User: The target is the helicase C-terminal domain of Rubella virus non-structural polyprotein p200.

Target sequence: RHTWRFPDCWAARLRAGLDYDIEGERTGIFACNLWDGRQVDLHLAFSRETVRRLHEAGIRAYTVREAQGMSVGTACIHVGRDGTDVALALTRDLAIVSLTRASDALYLHELEDGSLRAAGLSAFLDAGALAELKEVPAGID

Starting binder: GVKELSKEEARAILERYETRRDEDDNVTLARYFDEEDGRPYLAALVYDDDDDDDDVDSITQLLAVPLN

A model of the two together, with the target as the first chain:
């Protein structure tokens, strides 16, 4: 499968991390970093409870299921460490949807320490951002 | 780490352990103890939007996530 939506450097990470059969036709760069509060085109969360928390914080967000078919320049995925967020993020098809909305840059946000590792999403961070993640015990509470 | 559950394992867990259902997100969760490896897990049963979430055969993903 081939796409023009994002560069092959990002497609290669999706192939490695999710065994997703996709090649990017576009050359260029794609960055995946920790969210620092900047504006993005689309805010995503896995559970409706996390969307509700984001709305209370003034952030308009969609669930990953709702975002199917959307295409934007930049996105942020917000991840909690509760069982629903982690389970949905570990569901391959939903992980693919979440990781494929943005064409230029993706940001990942830990709502709790360790949520990205628990949800299996830390592997998609650029190496510098991965090194910044706090080390916490494996598993969830 | 995270491991995949068979349908048989998921059914046994649902019959034996207390479950929490999240109907908004189509997920059923159950904390259980795996007697073979001696560790606690969160079983997560993810359902398709169109299917009955009481039916194990309608599950899109069956996971066991380690608990601390």

Reply: All structures and binding outcomes here come from computation, and none from measurement.

User: The first step makes T19V and D24E in the binder. What happens?

Reply: Predicted affinity rises, and the pair becomes the baseline. Binder loop residue 24 still rests against target R48, but the longer glutamate also reaches target R52 for a salt bridge. Position 19 has no steady target contact before or after. Elsewhere, binder V46 meets target A87, and binder N68 moves a hydrogen bond from the backbone of target A138 to that of G139. The salt bridge is a plausible cause, though this step doesn't separate the changes.

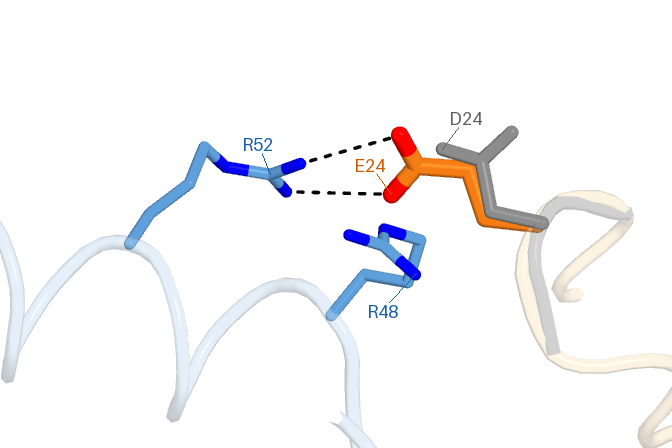
D24E beside target R48 and R52, with the old side chain gray, the new one orange and target residues blue. Here and below, any dashes link polar atoms that lie close in one sampled model; the text counts only contacts that most of the models share.

User: What about D22N with E24D?

Reply: Predicted affinity falls sharply, and the binder has no reliable placement. In the baseline, its strand residue D22 hydrogen-bonds to target T84 and its E24 pairs with target R52. Neutralizing the first or shortening the second could be responsible. Neither change is kept.

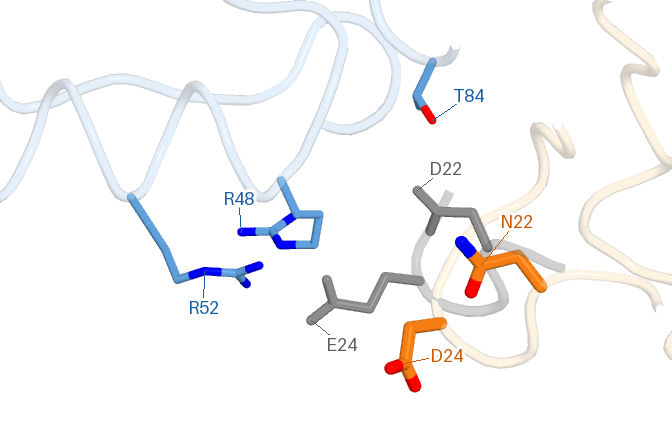
D22N and E24D overlaid on the baseline, with target R48, R52 and T84.

User: And V46I, in the binder's third strand?

Reply: It brings a large fall in predicted affinity. Valine sits against target A87, whereas isoleucine only grazes target R65, A87, L88 and T91. Binder P66 also loses its backbone hydrogen bond with target I140, and binder N68 lets go of target G139, suggesting that the extra bulk shifts the binder.

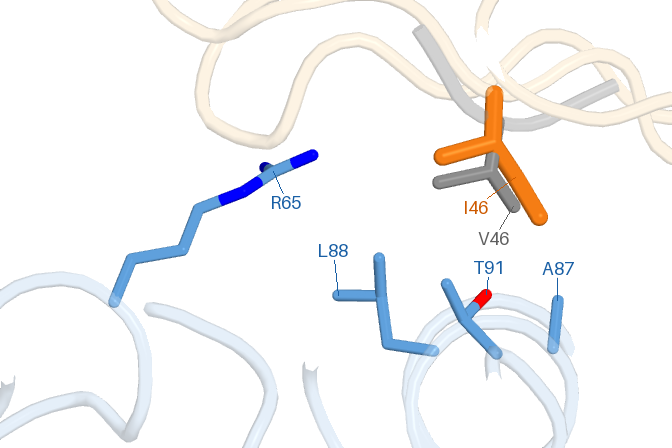
V46I among target R65, A87, L88 and T91.

User: How do the loop changes D25Q and N68Q fare together?

Reply: Predicted affinity drops steeply, leaving no dependable complex. Binder D25 normally nestles among target S47, R48, T84 and L88, hydrogen-bonding to the R48 backbone and, through its own backbone, to target R65. Binder N68 bonds with target G139, I140 and D141. Longer side chains may spoil either arrangement.

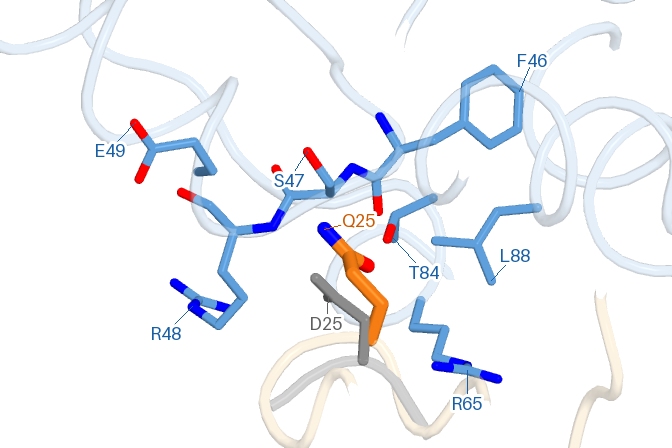
D25Q overlaid on the baseline, with target residues including S47, R48, R65, T84 and L88.

User: What does D51G do?

Reply: Predicted affinity falls far, and the binder's position becomes uncertain. This binder loop residue has no steady target contact, so the contacts don't explain it. Glycine might make the loop too flexible.

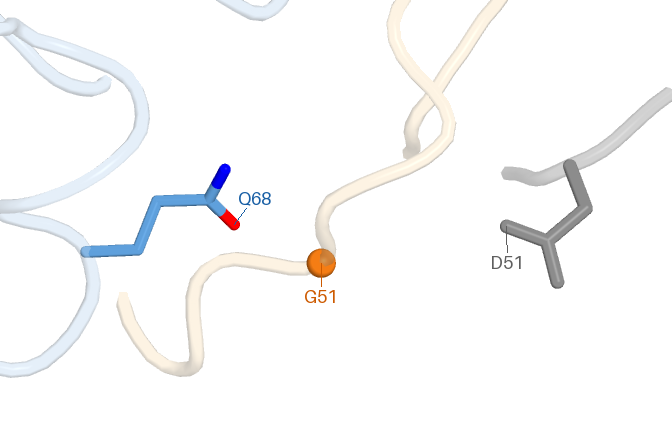
D51G overlaid on the baseline, near target Q68.

User: Suppose the binder takes E24I and D25L.

Reply: The result is much lower predicted affinity, with no trustworthy placement. Hydrocarbon side chains can make neither the salt bridge to target R52 nor the hydrogen bond to the backbone of target R48. This polar patch probably suits acids better, although each change's share is unknown.

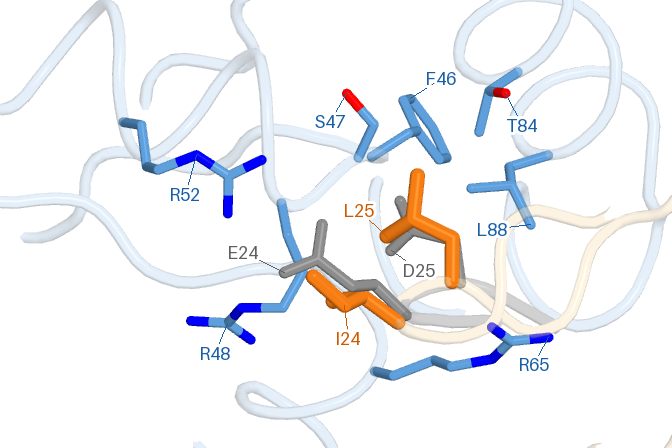
E24I and D25L overlaid on the baseline, with target residues including R48, R52 and R65.

User: What follows from D22E with P66K?

Reply: Predicted affinity falls heavily, and no clear binding arrangement emerges. Lengthening binder D22 may disturb its hydrogen bond to target T84. Binder P66, in the fourth strand, bonds backbone to backbone with target I140. Lysine could do that in principle, but lacks the ring that may hold the backbone in position.

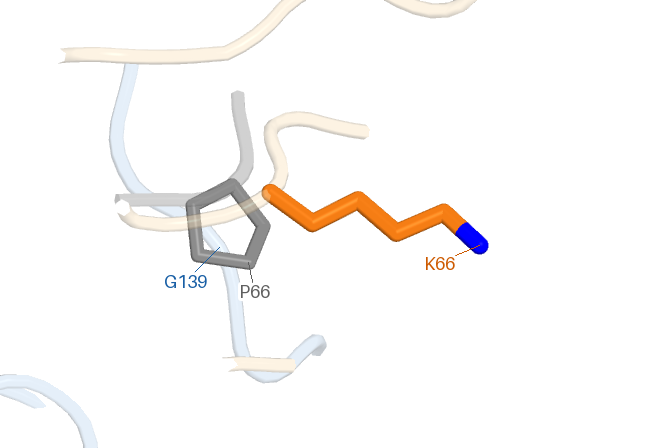
P66K overlaid on the baseline, beside target G139.

User: And E8A, in the binder's first helix?

Reply: Predicted affinity is essentially unchanged. Neither glutamate nor alanine makes lasting contact with the target, which fits a neutral result. The baseline keeps E8.

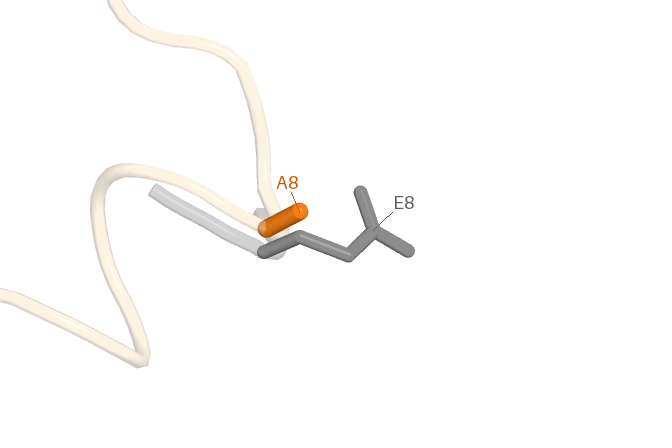
E8A, with no target residue close enough to draw.

User: How does V46L compare with the baseline?

Reply: Its predicted affinity is far lower. Leucine lies against target L88 instead of A87. As with isoleucine, binder P66 loses its bond to target I140 and binder N68 parts from target G139. Again, a larger side chain here seems to dislodge the binder's tail.

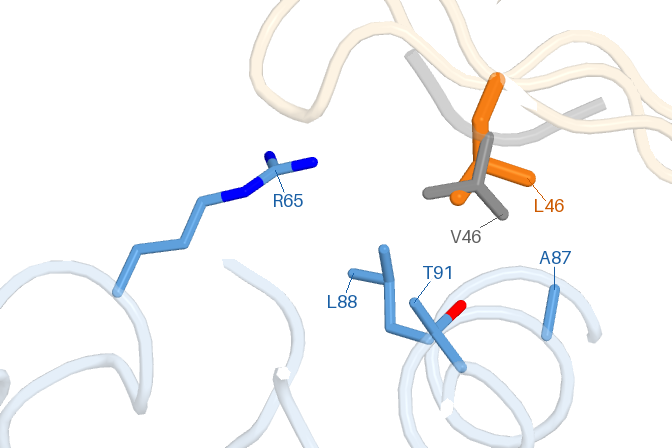
V46L among target R65, A87, L88 and T91.

User: What about D22L and T60S?

Reply: They lower predicted affinity greatly. Binder L22 touches target T84 but cannot keep the side-chain hydrogen bond, while position 60, in the fourth strand, just brushes target T91 either way. Binder E24 loses its bridge to target R52, and binder D25 no longer lies snugly against target R48 and T84. New contacts, from binder N26 to target R65 and binder V46 to target L88 and T91, apparently don't compensate for the disturbed acidic loop.

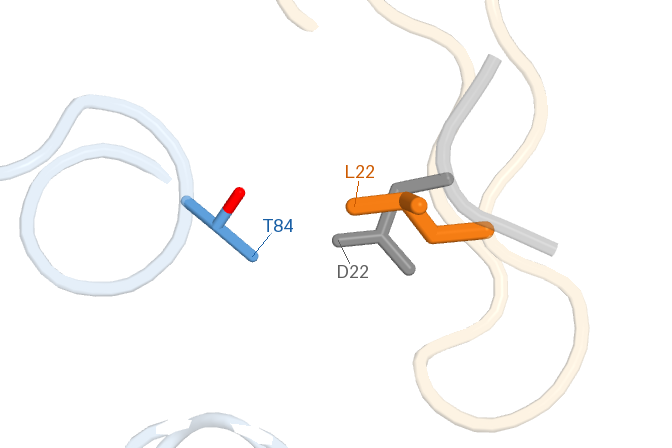
D22L beside target T84.

User: This step combines R31W and Y47F. What is the outcome?

Reply: Predicted affinity plunges, and the complex cannot be modelled with confidence. Binder R31, in the second strand, donates a hydrogen bond to the backbone of target D141, where a bulky tryptophan may fit poorly. Binder Y47, in the third, bonds to target R65 through its backbone, which phenylalanine retains. That makes R31W the likelier cause without isolating it.

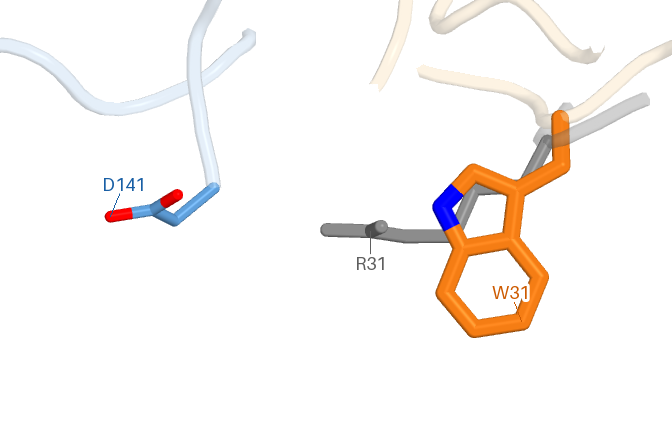
R31W overlaid on the baseline, beside target D141.

User: And V46Y?

Reply: A steep fall in predicted affinity follows, with no settled placement. Tyrosine is much bigger than the valine facing target A87. Together with isoleucine and leucine, it suggests there is little spare room here.

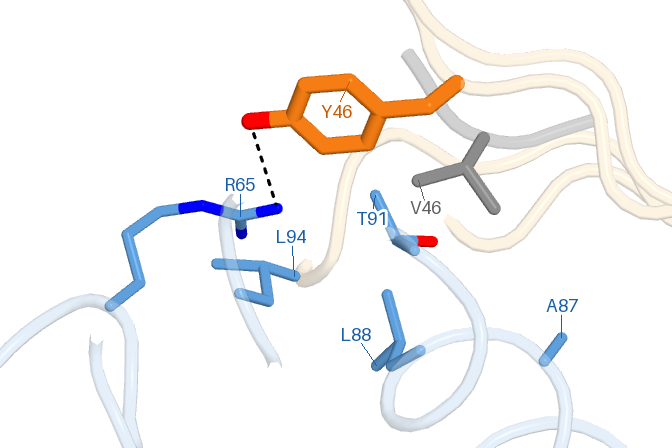
V46Y with target R65, A87, L88, T91 and L94.

User: What does V65I do in the binder's fourth strand?

Reply: It raises predicted affinity and joins T19V and D24E in the baseline. Just before this change, valine contacts only target I140. Isoleucine keeps that contact and reaches target V86, A87 and L90, so its added carbon appears to fill a hydrophobic patch more completely. The same substitution that hurts at binder position 46 helps in these surroundings.

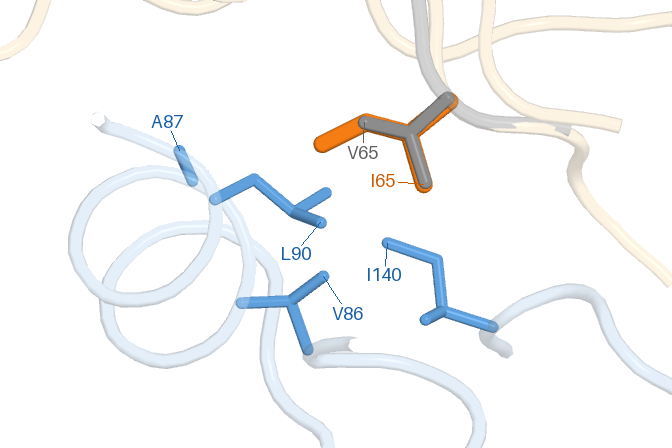
V65I among target V86, A87, L90 and I140.

User: How about V27M, in the binder's second strand?

Reply: Predicted affinity falls a long way, and the binder finds no convincing position. Valine lies against target L88. Methionine is also hydrophobic, but is longer, more flexible and less inclined to form strands, so shape probably matters here.

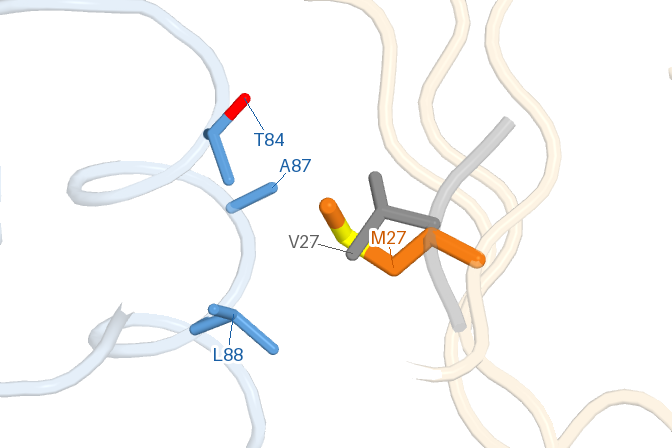
V27M near target T84, A87 and L88.

User: What happens with D25F and Q61Y?

Reply: Predicted affinity sinks far below the baseline, without a reliable complex. Phenylalanine cannot reproduce binder D25's side-chain bond to the backbone of target R48. Binder Q61, in the fourth strand, touches target T91 and bonds to the backbone of target R92. Either aromatic ring could crowd its site.

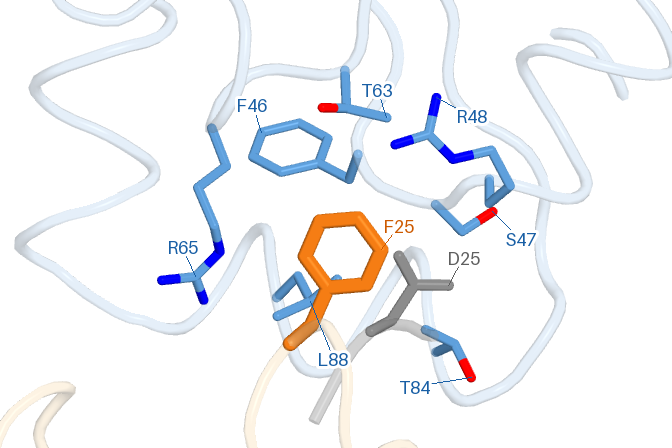
D25F with target residues including S47, R48, R65, T84 and L88.

User: And Y47E alone?

Reply: Predicted affinity holds about level, and the baseline keeps Y47. The hydrogen bond to target R65 survives, as it uses the binder's backbone. Binder R31 loses its bond to target D141, and binder N68 its bonds to target G139 and D141, which suggests those are dispensable in this setting.

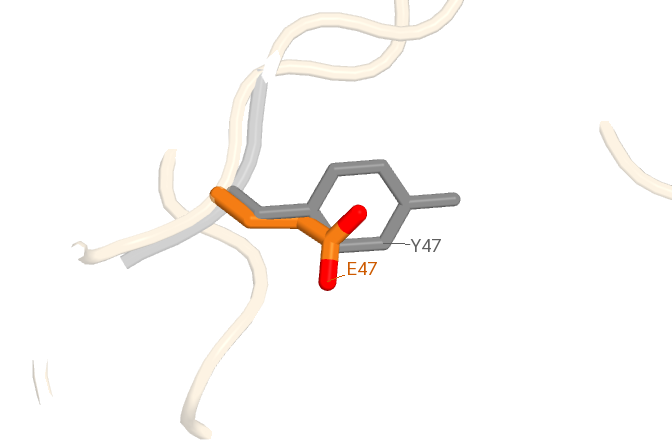
Y47E, with no target residue near enough to show.

User: What does E24D do by itself?

Reply: Predicted affinity falls sharply, and placement becomes unreliable. The charge is the same, so the likely problem is reach: aspartate may stop short of target R52. This supports a role for D24E in the first step, and means the second step's fall need not come from D22N. Still, the starting binder forms a modelled interface with D24, so the contacts don't fully explain so large a loss.

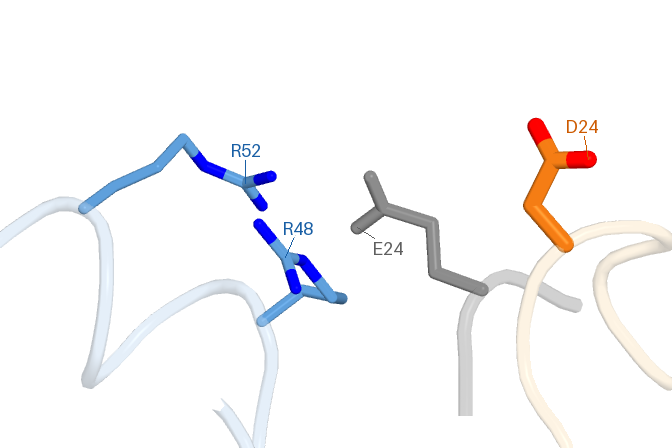
E24D overlaid on the baseline, with target R48 and R52.

User: What about R20E with Q61S?

Reply: Predicted affinity rises, and both changes enter the baseline. Binder S61 keeps glutamine's contact with target T91 and hydrogen-bonds to it, replacing the bond to the backbone of target R92. A short polar side chain may suit that spot. Binder position 20, in the first strand, has no steady target contact either way, but its charge reversal could act indirectly, so neither change gets sole credit.

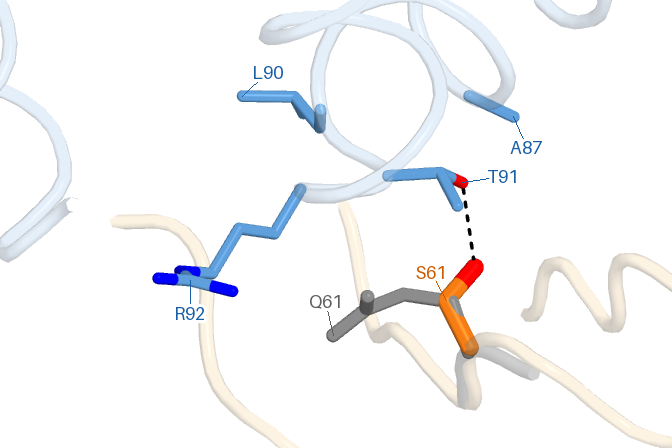
Q61S near target A87, L90, T91 and R92.

User: Which design is best overall?

Reply: The one carrying T19V, R20E, D24E, Q61S and V65I. Its predicted affinity is far above the starting binder's, and its interface is modelled with confidence.

Final binder: GVKELSKEEARAILERYEVERDEEDNVTLARYFDEEDGRPYLAALVYDDDDDDDDVDSITSLLAIPLN

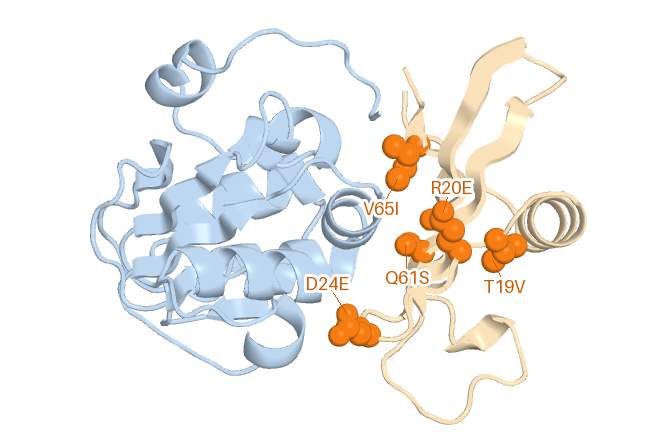
The whole final complex, with the target pale blue, the binder pale orange and side chains that differ from the start as orange spheres.

User: So what does this target want from a binder?

Reply: The predictions favor an acidic binder loop facing target R48 and R52. Position 24 does best with glutamate, long enough for the salt bridge. Aspartate at 25 combines a close fit with hydrogen bonding, though its replacements all come paired with other changes.

They also favor carefully sized hydrophobic side chains along the target helix from G83 to L90. Binder I65 spans that helix and target I140, while valine suits binder positions 27 and 46. Binder V2, L42 and L63 line the same helix but are untested. At its end, binder S61 offers target T91 a hydrogen bond, and the binder's tail, P66 to N68, pairs with the backbone of target I140.

The predictions argue against enlarging binder V46, putting methionine at 27, shortening E24, or making the acidic loop hydrophobic. Changes at binder D22 and R31 call for caution, on paired evidence only. Glycine at binder position 51 is also disfavored, so a residue without steady target contact is not automatically free to change.